# A nanobody and the helical face of a DUF4258 protein

The target is a DUF4258 domain-containing protein from Spirosomataceae. Its site is largely helical, with a hydrophobic patch beside a stretch rich in glutamate.

Target sequence: MANRSHFKFSTHALEQMFIREISAEEIMEVIYDPDAIYKEENEHLIYQKVLTRNGADFLYRVFVNPDKIPNLIKTAYRTSKINKYL

Starting nanobody (VHH): QVQLQESGGGLVQAGGSLRLSCAASEHTSSIFMMGWFRQAPGKEREFVAAISWIDGTTYYADSVKGRFTISRDNAKRTQYLQMSSLKPEDTAVYYCAALLLSGSSLSEGGLVYWGQGTQVTVSS

Computed backbone of the complex, before any changes:
Amino acid sequence: MANRSHFKFSTHALEQMFIREISAEEIMEVIYDPDAIYKEENEHLIYQKVLTRNGADFLYRVFVNPDKIPNLIKTAYRTSKINKYL
Amino acid sequence: QVQLQESGGGLVQAGGSLRLSCAASEHTSSIFMMGWFRQAPGKEREFVAAISWIDGTTYYADSVKGRFTISRDNAKRTQYLQMSSLKPEDTAVYYCAALLLSGSSLSEGGLVYWGQGTQVTVSS
């Protein structure tokens, strides 16, 4: 088995992927090649990346609890309000 | 396009069991997850269970853990939801859902496909 940092999805993250139509490939692209990683007050992490879909840019934000092994993806969303989170 | 066909809903007494099935049509896209959501009158659609089409990992809402079991048969492109110890609170329309591995955009078609739903009614 590969011993690189692995991630697992929380139930809530999977629910959000269904509702918001976010693919596993999009999540993995954000996590493994982020534009930035921010730290929340509780030491959880936000991985984010601008991805282009149909000629429009969206900021994808993936929320991770790094205290879990494997690291736990808590939730994700995308937004067109990119500058709000730079 | 993926088409989803649910079956197995119906009327059952509290404490009873039902098994829901959902078959996905033949398609060119790879399924990442299949699952079930439910919606009771006047409430938002809520997550029930999902199963990974990649490795079989299962996920459950807290309200159904220990009572519902999700499973799959990849060769038949079918998922199953075994519902046991049913409660009146489980009464809802149950929707099959499929989440694709990689994406069509929001504007060009679904990354997520939904069935038309099957009614489950649990009487006291």
């Amino acid at each position: 088995m590969a011993n690189r940092s692995h991630f697992k999805f929380s139930t809530h993250a999977l629910e959000q992927m269904f509702i918001r139509e976010i693919s596993a490939e999009e999540i993995m692209e954000v996590i493994y090649d982020p534009d930035a990683i921010y730290k929340e007050e509780n030491e959880h992490l936000i991985y984010q990346k601008v991805l282009t879909r149909n000629g429009a840019d969206f900021l994808y934000r993936v929320f991770v609890n790094p205290d879990k092994i494997p690291n736990l993806i808590k939730t994700a969303y995308r937004t067109s309000k990119i500058n709000k989170y730079l | 396009q993926v088409q989803l066909q649910e079956s197995g809903g119906g009327l059952v007494q509290a404490g009873g069991s039902l098994r829901l099935s959902c078959a996905a049509s033949e398609h060119t896209s790879s399924i990442f997850m299949m699952g079930w959501f439910r919606q009771a009158p006047g409430k938002e659609r809520e997550f029930v269970a999902a199963i990974s089409w990649i490795d079989g990992t299962t996920y459950y809402a807290d309200s159904v853990k220990g009572r519902f079991t999700i499973s799959r048969d990849n060769a038949k492109r079918t998922q199953y939801l075994q519902m046991s110890s049913l409660k009146p609170e489980d009464t809802a329309v149950y929707y099959c859902a499929a989440l694709l591995l990689s994406g069509s955009s929001l504007s060009e078609g679904g990354l997520v496909y939904w069935g038309q739903g099957t009614q489950v009614t649990v009487s006291s």

Numbering runs sequentially along each chain, not by an antibody scheme. Every structure and binding outcome here is a prediction, with no experimental measurement behind it.

At the start, binder M33, F37, A97, L99 and V112 surround target F18, while binder F47 and Y59 cover target T11, L14 and E15. Each trial makes one or more replacements in the running best, initially this nanobody. Replaced residues always belong to the binder.

## CDR3 and CDR1 along the target helices

Problem 1. Binder L106 only grazes target R53. Can you tell me whether L106->T is predicted to lose or gain affinity relative to the running best?

Solution. Neither gain nor loss is predicted, so the starting design stays. Threonine just brushes target N54, suggesting that one marginal contact substitutes for another.

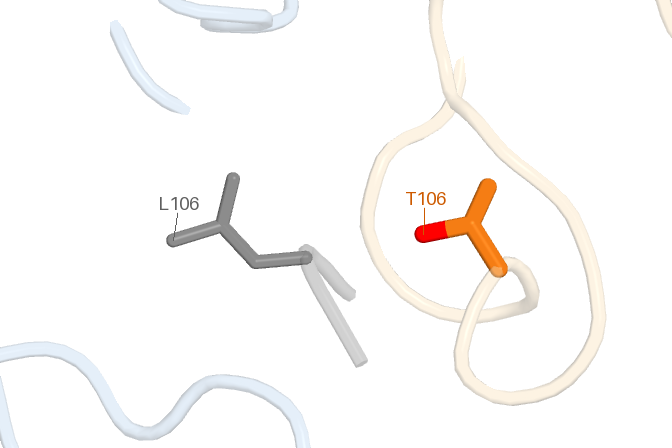
L106->T, with the old binder laid onto the new pose, the old side chain gray and the new orange; target residues, blue elsewhere, are too distant to draw. Here and below, any dashes link polar atoms that lie close in one sampled model; the text counts only contacts that most of the models share.

Problem 2. Binder F32, in CDR1, rests against target F9, M17 and A24. With F32->E, is binding tightened or loosened?

Solution. Tightened, by the look of the model, and this becomes the running best. The pose shifts, and glutamate lies against target S23 and A24, hydrogen bonding to the backbone of A24 and E25. Backbone amides at the start of a helix welcome a carboxylate, which may outweigh repulsion from nearby target E25.

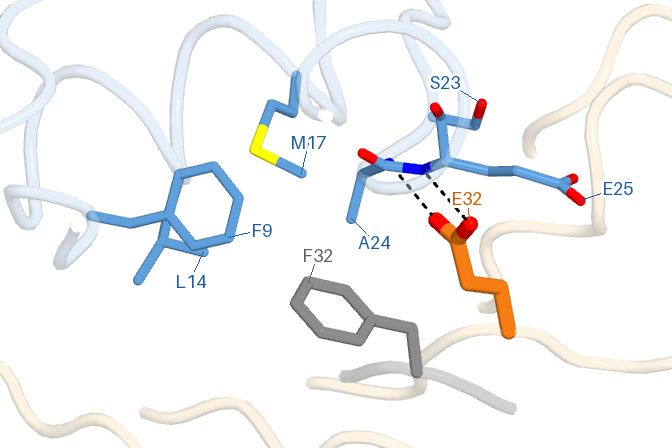
F32->E with target F9, L14, M17, S23, A24 and E25.

Problem 3. Binder L101, in CDR3, hardly reaches target E25. Might L101->Q be expected to bind more poorly?

Solution. No; predicted binding is similar, and leucine stays. Glutamine also only skims target E25, probably too lightly for its polarity to matter.

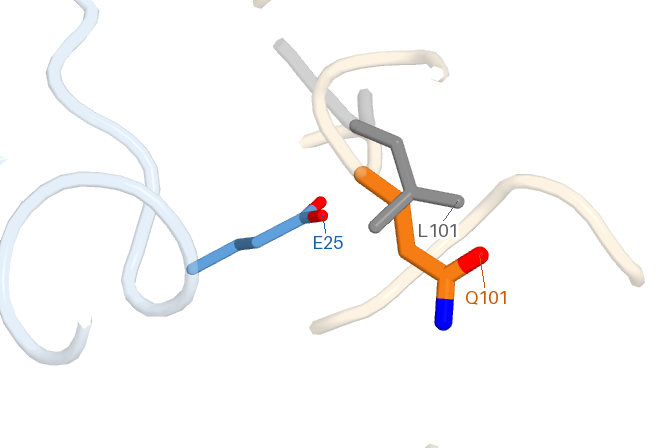
L101->Q beside target E25.

Problem 4. Binder G35, in CDR1, lies just within reach of target F18. So if I introduce G35->L, does binding go down?

Solution. Yes, predicted binding drops steeply, and glycine stays. The variant cannot be placed reliably on the target; plausibly, leucine takes space that target F18 needs.

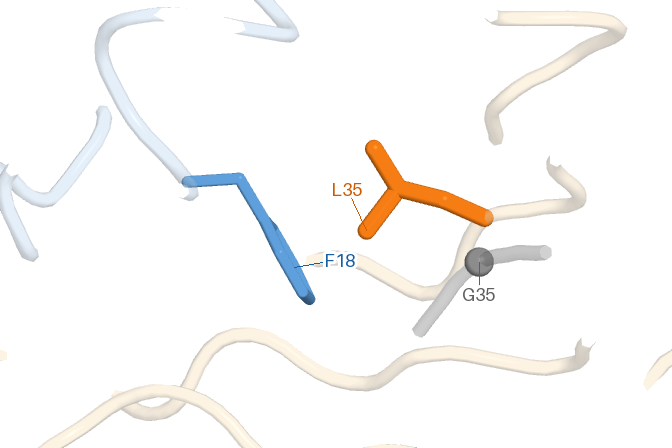
G35->L beside target F18.

Problem 5. Binder E32 contacts target S23 and A24 and bonds to the backbone of A24 and E25, near the latter's negative charge. Should E32->Q be avoided?

Solution. Yes, computed binding drops, so glutamate stays. Glutamine keeps the hydrogen bonds and removes the repulsion, but loses the packing. A charged acceptor may simply sit better at this helix end.

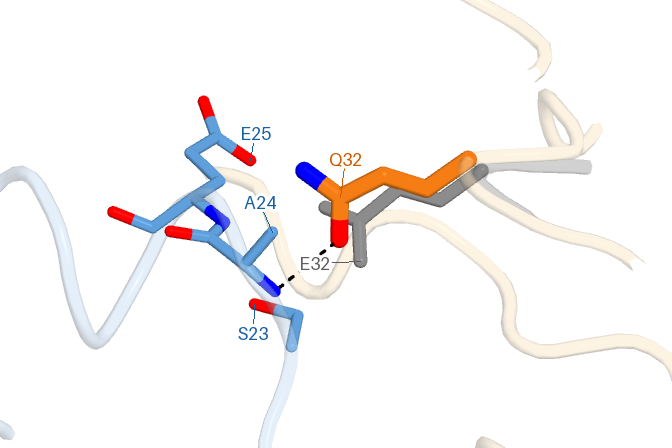
E32->Q with target S23, A24 and E25.

Problem 6. Binder Y59 leans on target F9 and L14, binder A97 on target F18, and binder L111 on target E21, with a backbone hydrogen bond. Could you say whether Y59->I, A97->W and L111->Q together lose or gain affinity?

Solution. They lose a great deal of predicted affinity and are discarded. No trustworthy pose emerges. Tryptophan could crowd target F18, but no single replacement can be blamed.

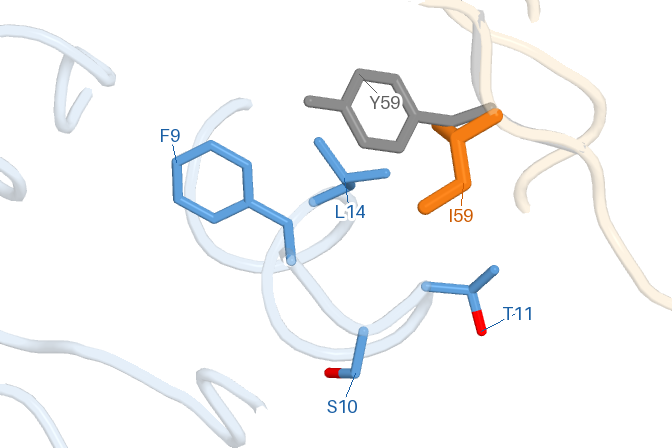
Y59->I, with the variant laid onto the earlier pose, near target F9, S10, T11 and L14.

## CDR3 and the polar rim

Problem 7. Binder G110 makes only glancing contact with target E21. Does G110->A tighten or loosen binding?

Solution. It tightens modelled binding and joins the running best. Alanine meets target S23, and its backbone bonds to target R53. Binder L106 also gains target E25 and E29, and binder S107 pairs backbones with target N54. The methyl group may both fill a gap and steady the loop.

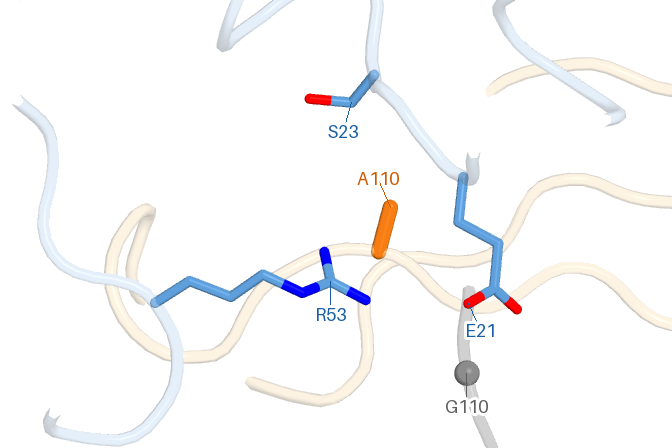
G110->A with target E21, S23 and R53, the old binder laid onto the new pose.

Problem 8. Binder E108 brushes target N54. Might we expect poorer binding from E108->R?

Solution. No; better binding is expected, and arginine is carried forward. It forms a salt bridge with target E29, while binder A110 gains target E21 and I22 and binder L106 loses its recent packing. A positive charge probably suits this acidic rim better than a negative one.

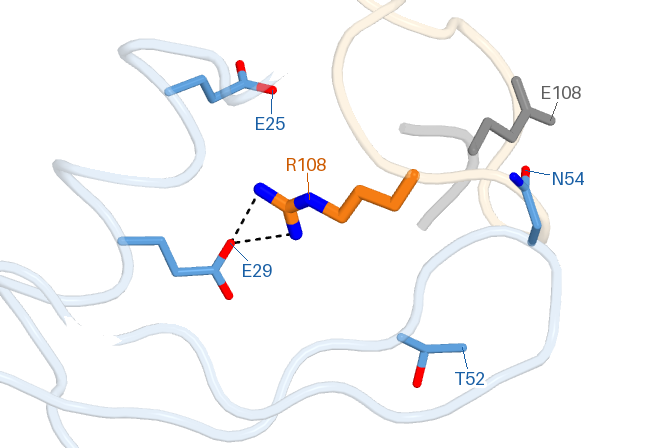
E108->R with target E25, E29, T52 and N54.

Problem 9. Binder S107 now hydrogen bonds to target N54. If I introduce S107->L, does binding fall?

Solution. No, it holds steady in the prediction, and serine stays. Leucine lies across target E25, E26, E29 and L51. Covering mostly charged residues perhaps only repays the lost hydrogen bond.

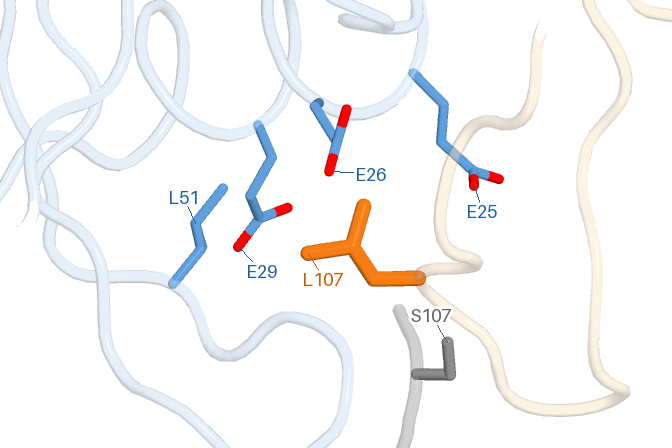
S107->L with target E25, E26, E29 and L51, the old binder laid onto the new pose.

Problem 10. Binder L106 pairs backbones with target G55, and binder S107 bonds to target N54. Binder V112 touches target F18 and E21, its backbone bonding to the latter. Should the combination of L106->S, S107->L and V112->T be avoided?

Solution. Not necessarily; it is predicted to be neutral, though it is not kept. Serine only grazes target E25, leucine again covers the rim, and threonine adds a hydrogen bond to the backbone of target F18. Gains and losses may cancel.

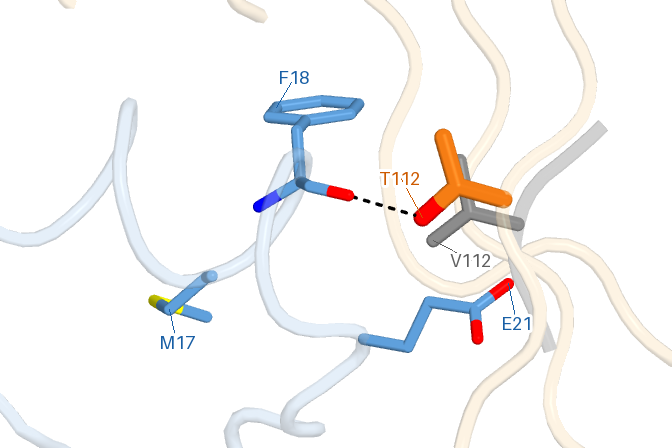
V112->T with target M17, F18 and E21.

Problem 11. Binder L111 now scarcely meets target E21, while binder S107 and V112 sit as before. Would you tell me whether S107->L, L111->S and V112->T lose or gain affinity?

Solution. Neither, as computed, so the running best stands. Leucine and serine make only faint contacts. Threonine again bonds to the backbone of target F18, perhaps offset by binder A110 losing target E21 and I22.

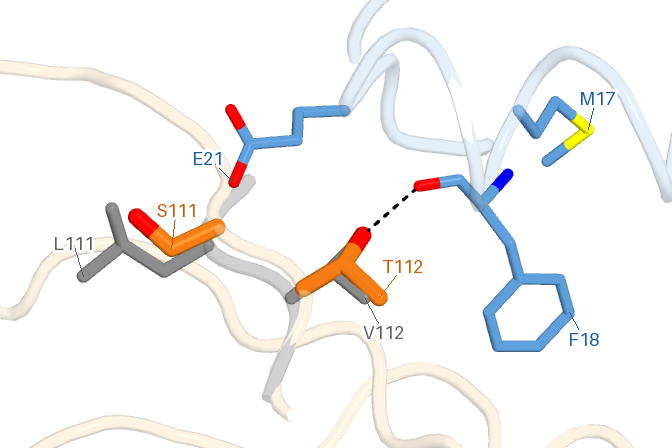
V112->T and L111->S with target M17, F18 and E21.

Problem 12. Binder V112 still rests on target F18 and E21. With V112->T alone, is binding tightened or loosened?

Solution. Seemingly neither in the model, and valine stays. Threonine gains the bond to target F18 but gives up packing against target E21. A hydroxyl must shed water to form such a bond, so the net benefit may be negligible.

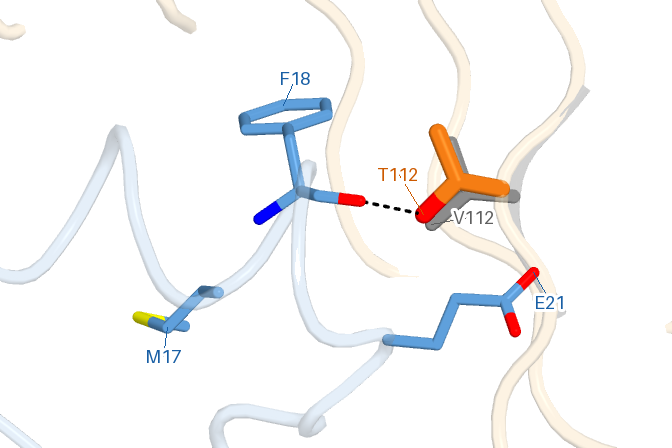
V112->T alone, with target M17, F18 and E21.

## The hydrophobic patch and its flanks

Problem 13. Binder E32 holds the backbone of target A24 and E25, and binder G109 skims target E26 and R53. Binder A110 lines target E21, I22 and S23 and bonds to target R53. Might E32->A, G109->R and A110->R together bind more poorly?

Solution. Yes, much poorer binding is expected, and none is kept. Alanine has no lasting contact, and both arginines hardly reach the target. Added positive charge apparently cannot make up for the lost fit, although the individual effects are not separated.

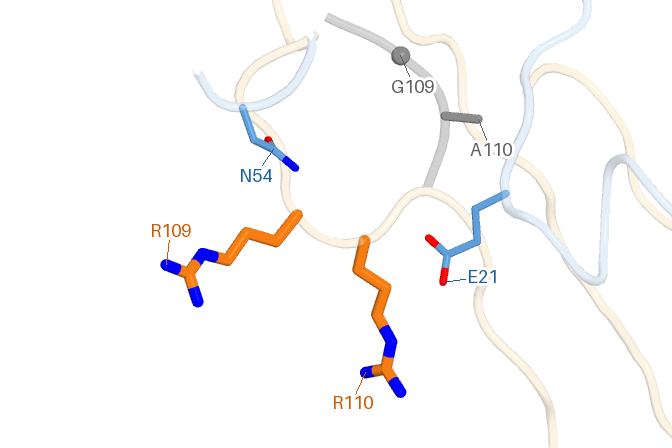
A110->R and G109->R with target E21 and N54, the old binder laid onto the new pose.

Problem 14. Binder Y59 covers target F9 and L14, binder L101 now rests on target E25, and binder L106 pairs with target G55. So if I introduce Y59->R, L101->F and L106->A, does binding go down?

Solution. Yes, predicted binding falls sharply, and the set is dropped. In a different pose, arginine forms a salt bridge with target E15, phenylalanine meets target L14, and alanine reaches target F7, F9 and M28. These contacts seem a poor trade for the earlier arrangement.

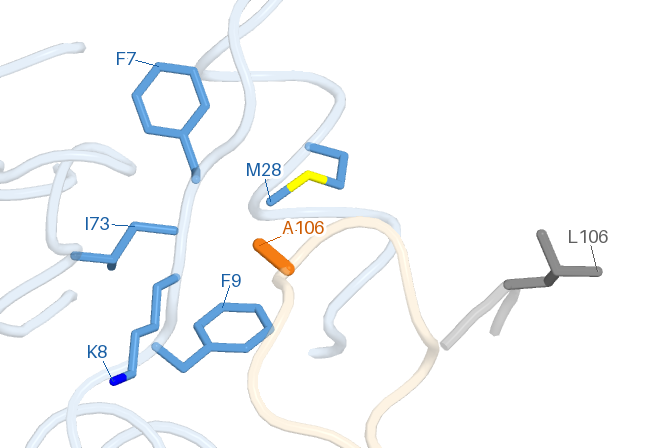
L106->A with target F7, K8, F9, M28 and I73, the old binder laid onto the new pose.

Problem 15. Binder S30 has no stable contact, binder M33 touches target L14 and F18, and binder L111 grazes target E21. Should we avoid combining S30->N, M33->F and L111->S?

Solution. No, the set boosts predicted binding and becomes the running best. Phenylalanine spans target L14, M17, F18 and A24, and binder A50 gains target F18. Asparagine and serine remain as peripheral as their predecessors. Fuller hydrophobic packing is a plausible reason, but no variant isolates it.

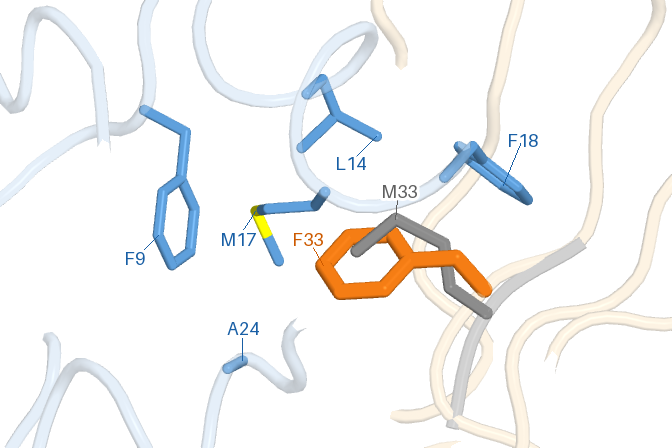
M33->F with target F9, L14, M17, F18 and A24.

Problem 16. Binder Y59 contacts target F9 and L14, binder S107 now skims target T52 through G55, and binder V112 meets target F18 and E21. Can you tell me whether Y59->A, S107->L and V112->N lose or gain affinity?

Solution. Neither is predicted, and the running best is unchanged. Alanine largely gives up the tyrosine's contacts, leucine covers the rim, and asparagine bonds to the backbone of target F18 instead of packing against that residue. Tyrosine therefore seems dispensable, at least in this combination.

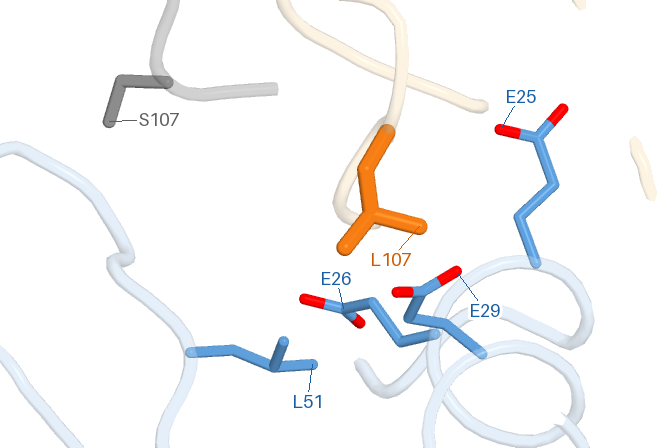
S107->L with target E25, E26, E29 and L51, the old binder laid onto the new pose.

Problem 17. Binder E32 bonds to the backbone of target A24 and E25, binder Y59 covers target F9 and L14, and binder G109 brushes target E26 and R53. With E32->V, Y59->F and G109->I, is binding tightened or loosened?

Solution. Greatly loosened, by the look of the prediction, so none is kept. The pose changes: phenylalanine moves to target E15 and I19, and neither valine nor isoleucine holds a contact. Valine's side chain cannot accept hydrogen bonds, which may contribute, as may the loss of a flexible glycine.

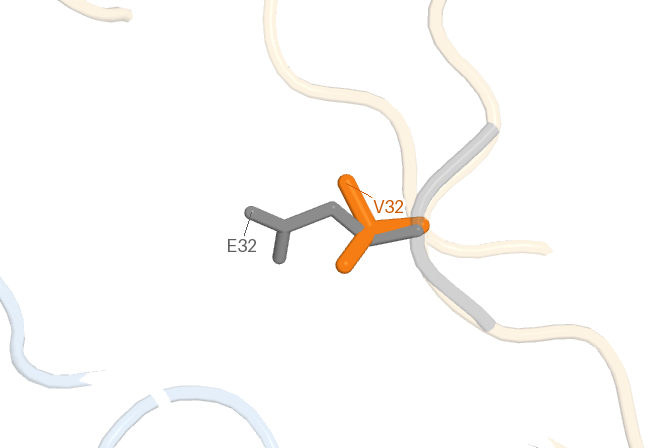
E32->V, with the old binder laid onto the new pose and no target residue near enough to draw.

Problem 18. Binder L99, in CDR3, sits against target M17, F18 and S23. Might L99->W be expected to bind more poorly?

Solution. Yes, far poorer binding is expected, and leucine stays. Tryptophan adds target E21 and I22, but binder F33 loses target M17 and A24, and binder E32 loses target S23. The large ring appears to wedge CDR1 away.

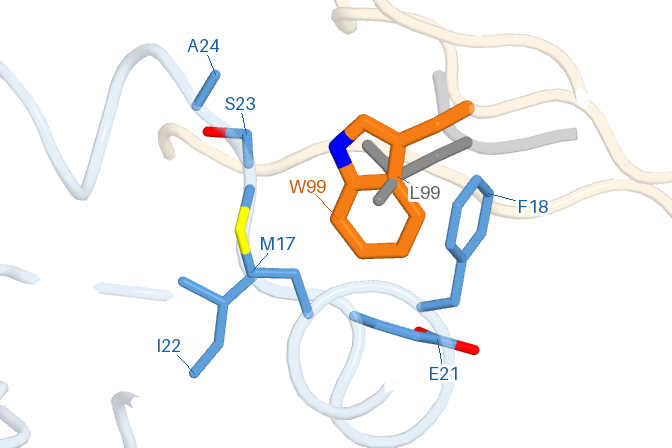
L99->W with target M17, F18, E21, I22, S23 and A24.

Problem 19. Binder G35 still makes only faint contact with target F18. If I introduce G35->V, does binding go down?

Solution. Yes, modelled binding drops, and glycine stays. Valine presses against target F18, but binder A50 loses that residue and binder A110 loses target I22. Together with the leucine result, this suggests that the space beside glycine is best left open.

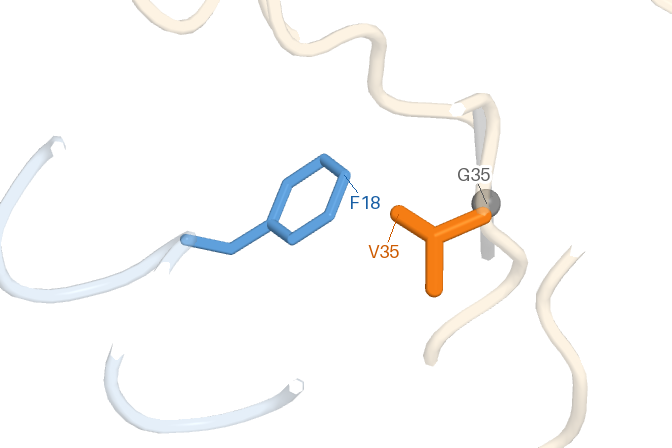
G35->V beside target F18.

## The whole interface

The overall best comes from trial 15 and carries S30->N, F32->E, M33->F, E108->R, G110->A and L111->S. It is predicted to bind far better than the start, with a confidently modelled interface.

Final sequence: QVQLQESGGGLVQAGGSLRLSCAASEHTSNIEFMGWFRQAPGKEREFVAAISWIDGTTYYADSVKGRFTISRDNAKRTQYLQMSSLKPEDTAVYYCAALLLSGSSLSRGASVYWGQGTQVTVSS

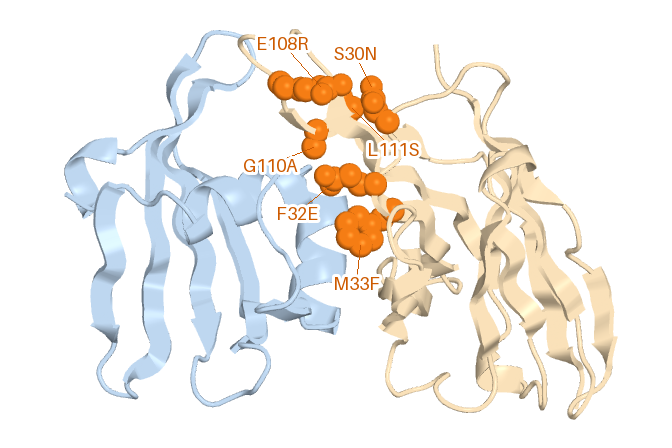
The final complex, with the target pale blue, the binder pale orange and side chains that differ from the start as orange spheres.

What does this target want from a binder? The predictions favor a fitted hydrophobic surface around target L14, M17 and F18, supplied by binder F33, F37, A50, A97, L99 and V112 and flanked by binder F47 and Y59. At binder position 32, they favor glutamate over glutamine or phenylalanine, facing the backbone of target A24 and E25.

On the rim, they favor a small alanine at binder position 110 and arginine at 108, although the arginine's salt bridge is not among the final model's main contacts. Binder positions 101, 106, 107 and 112 tolerate the single replacements tried, without benefit.

The predictions argue against bulk at binder positions 35 and 99 and, less specifically, against combinations that remove binder E32 while enlarging binder G109. Above all, they disfavor new contacts that displace the existing fit around target F18 and A24.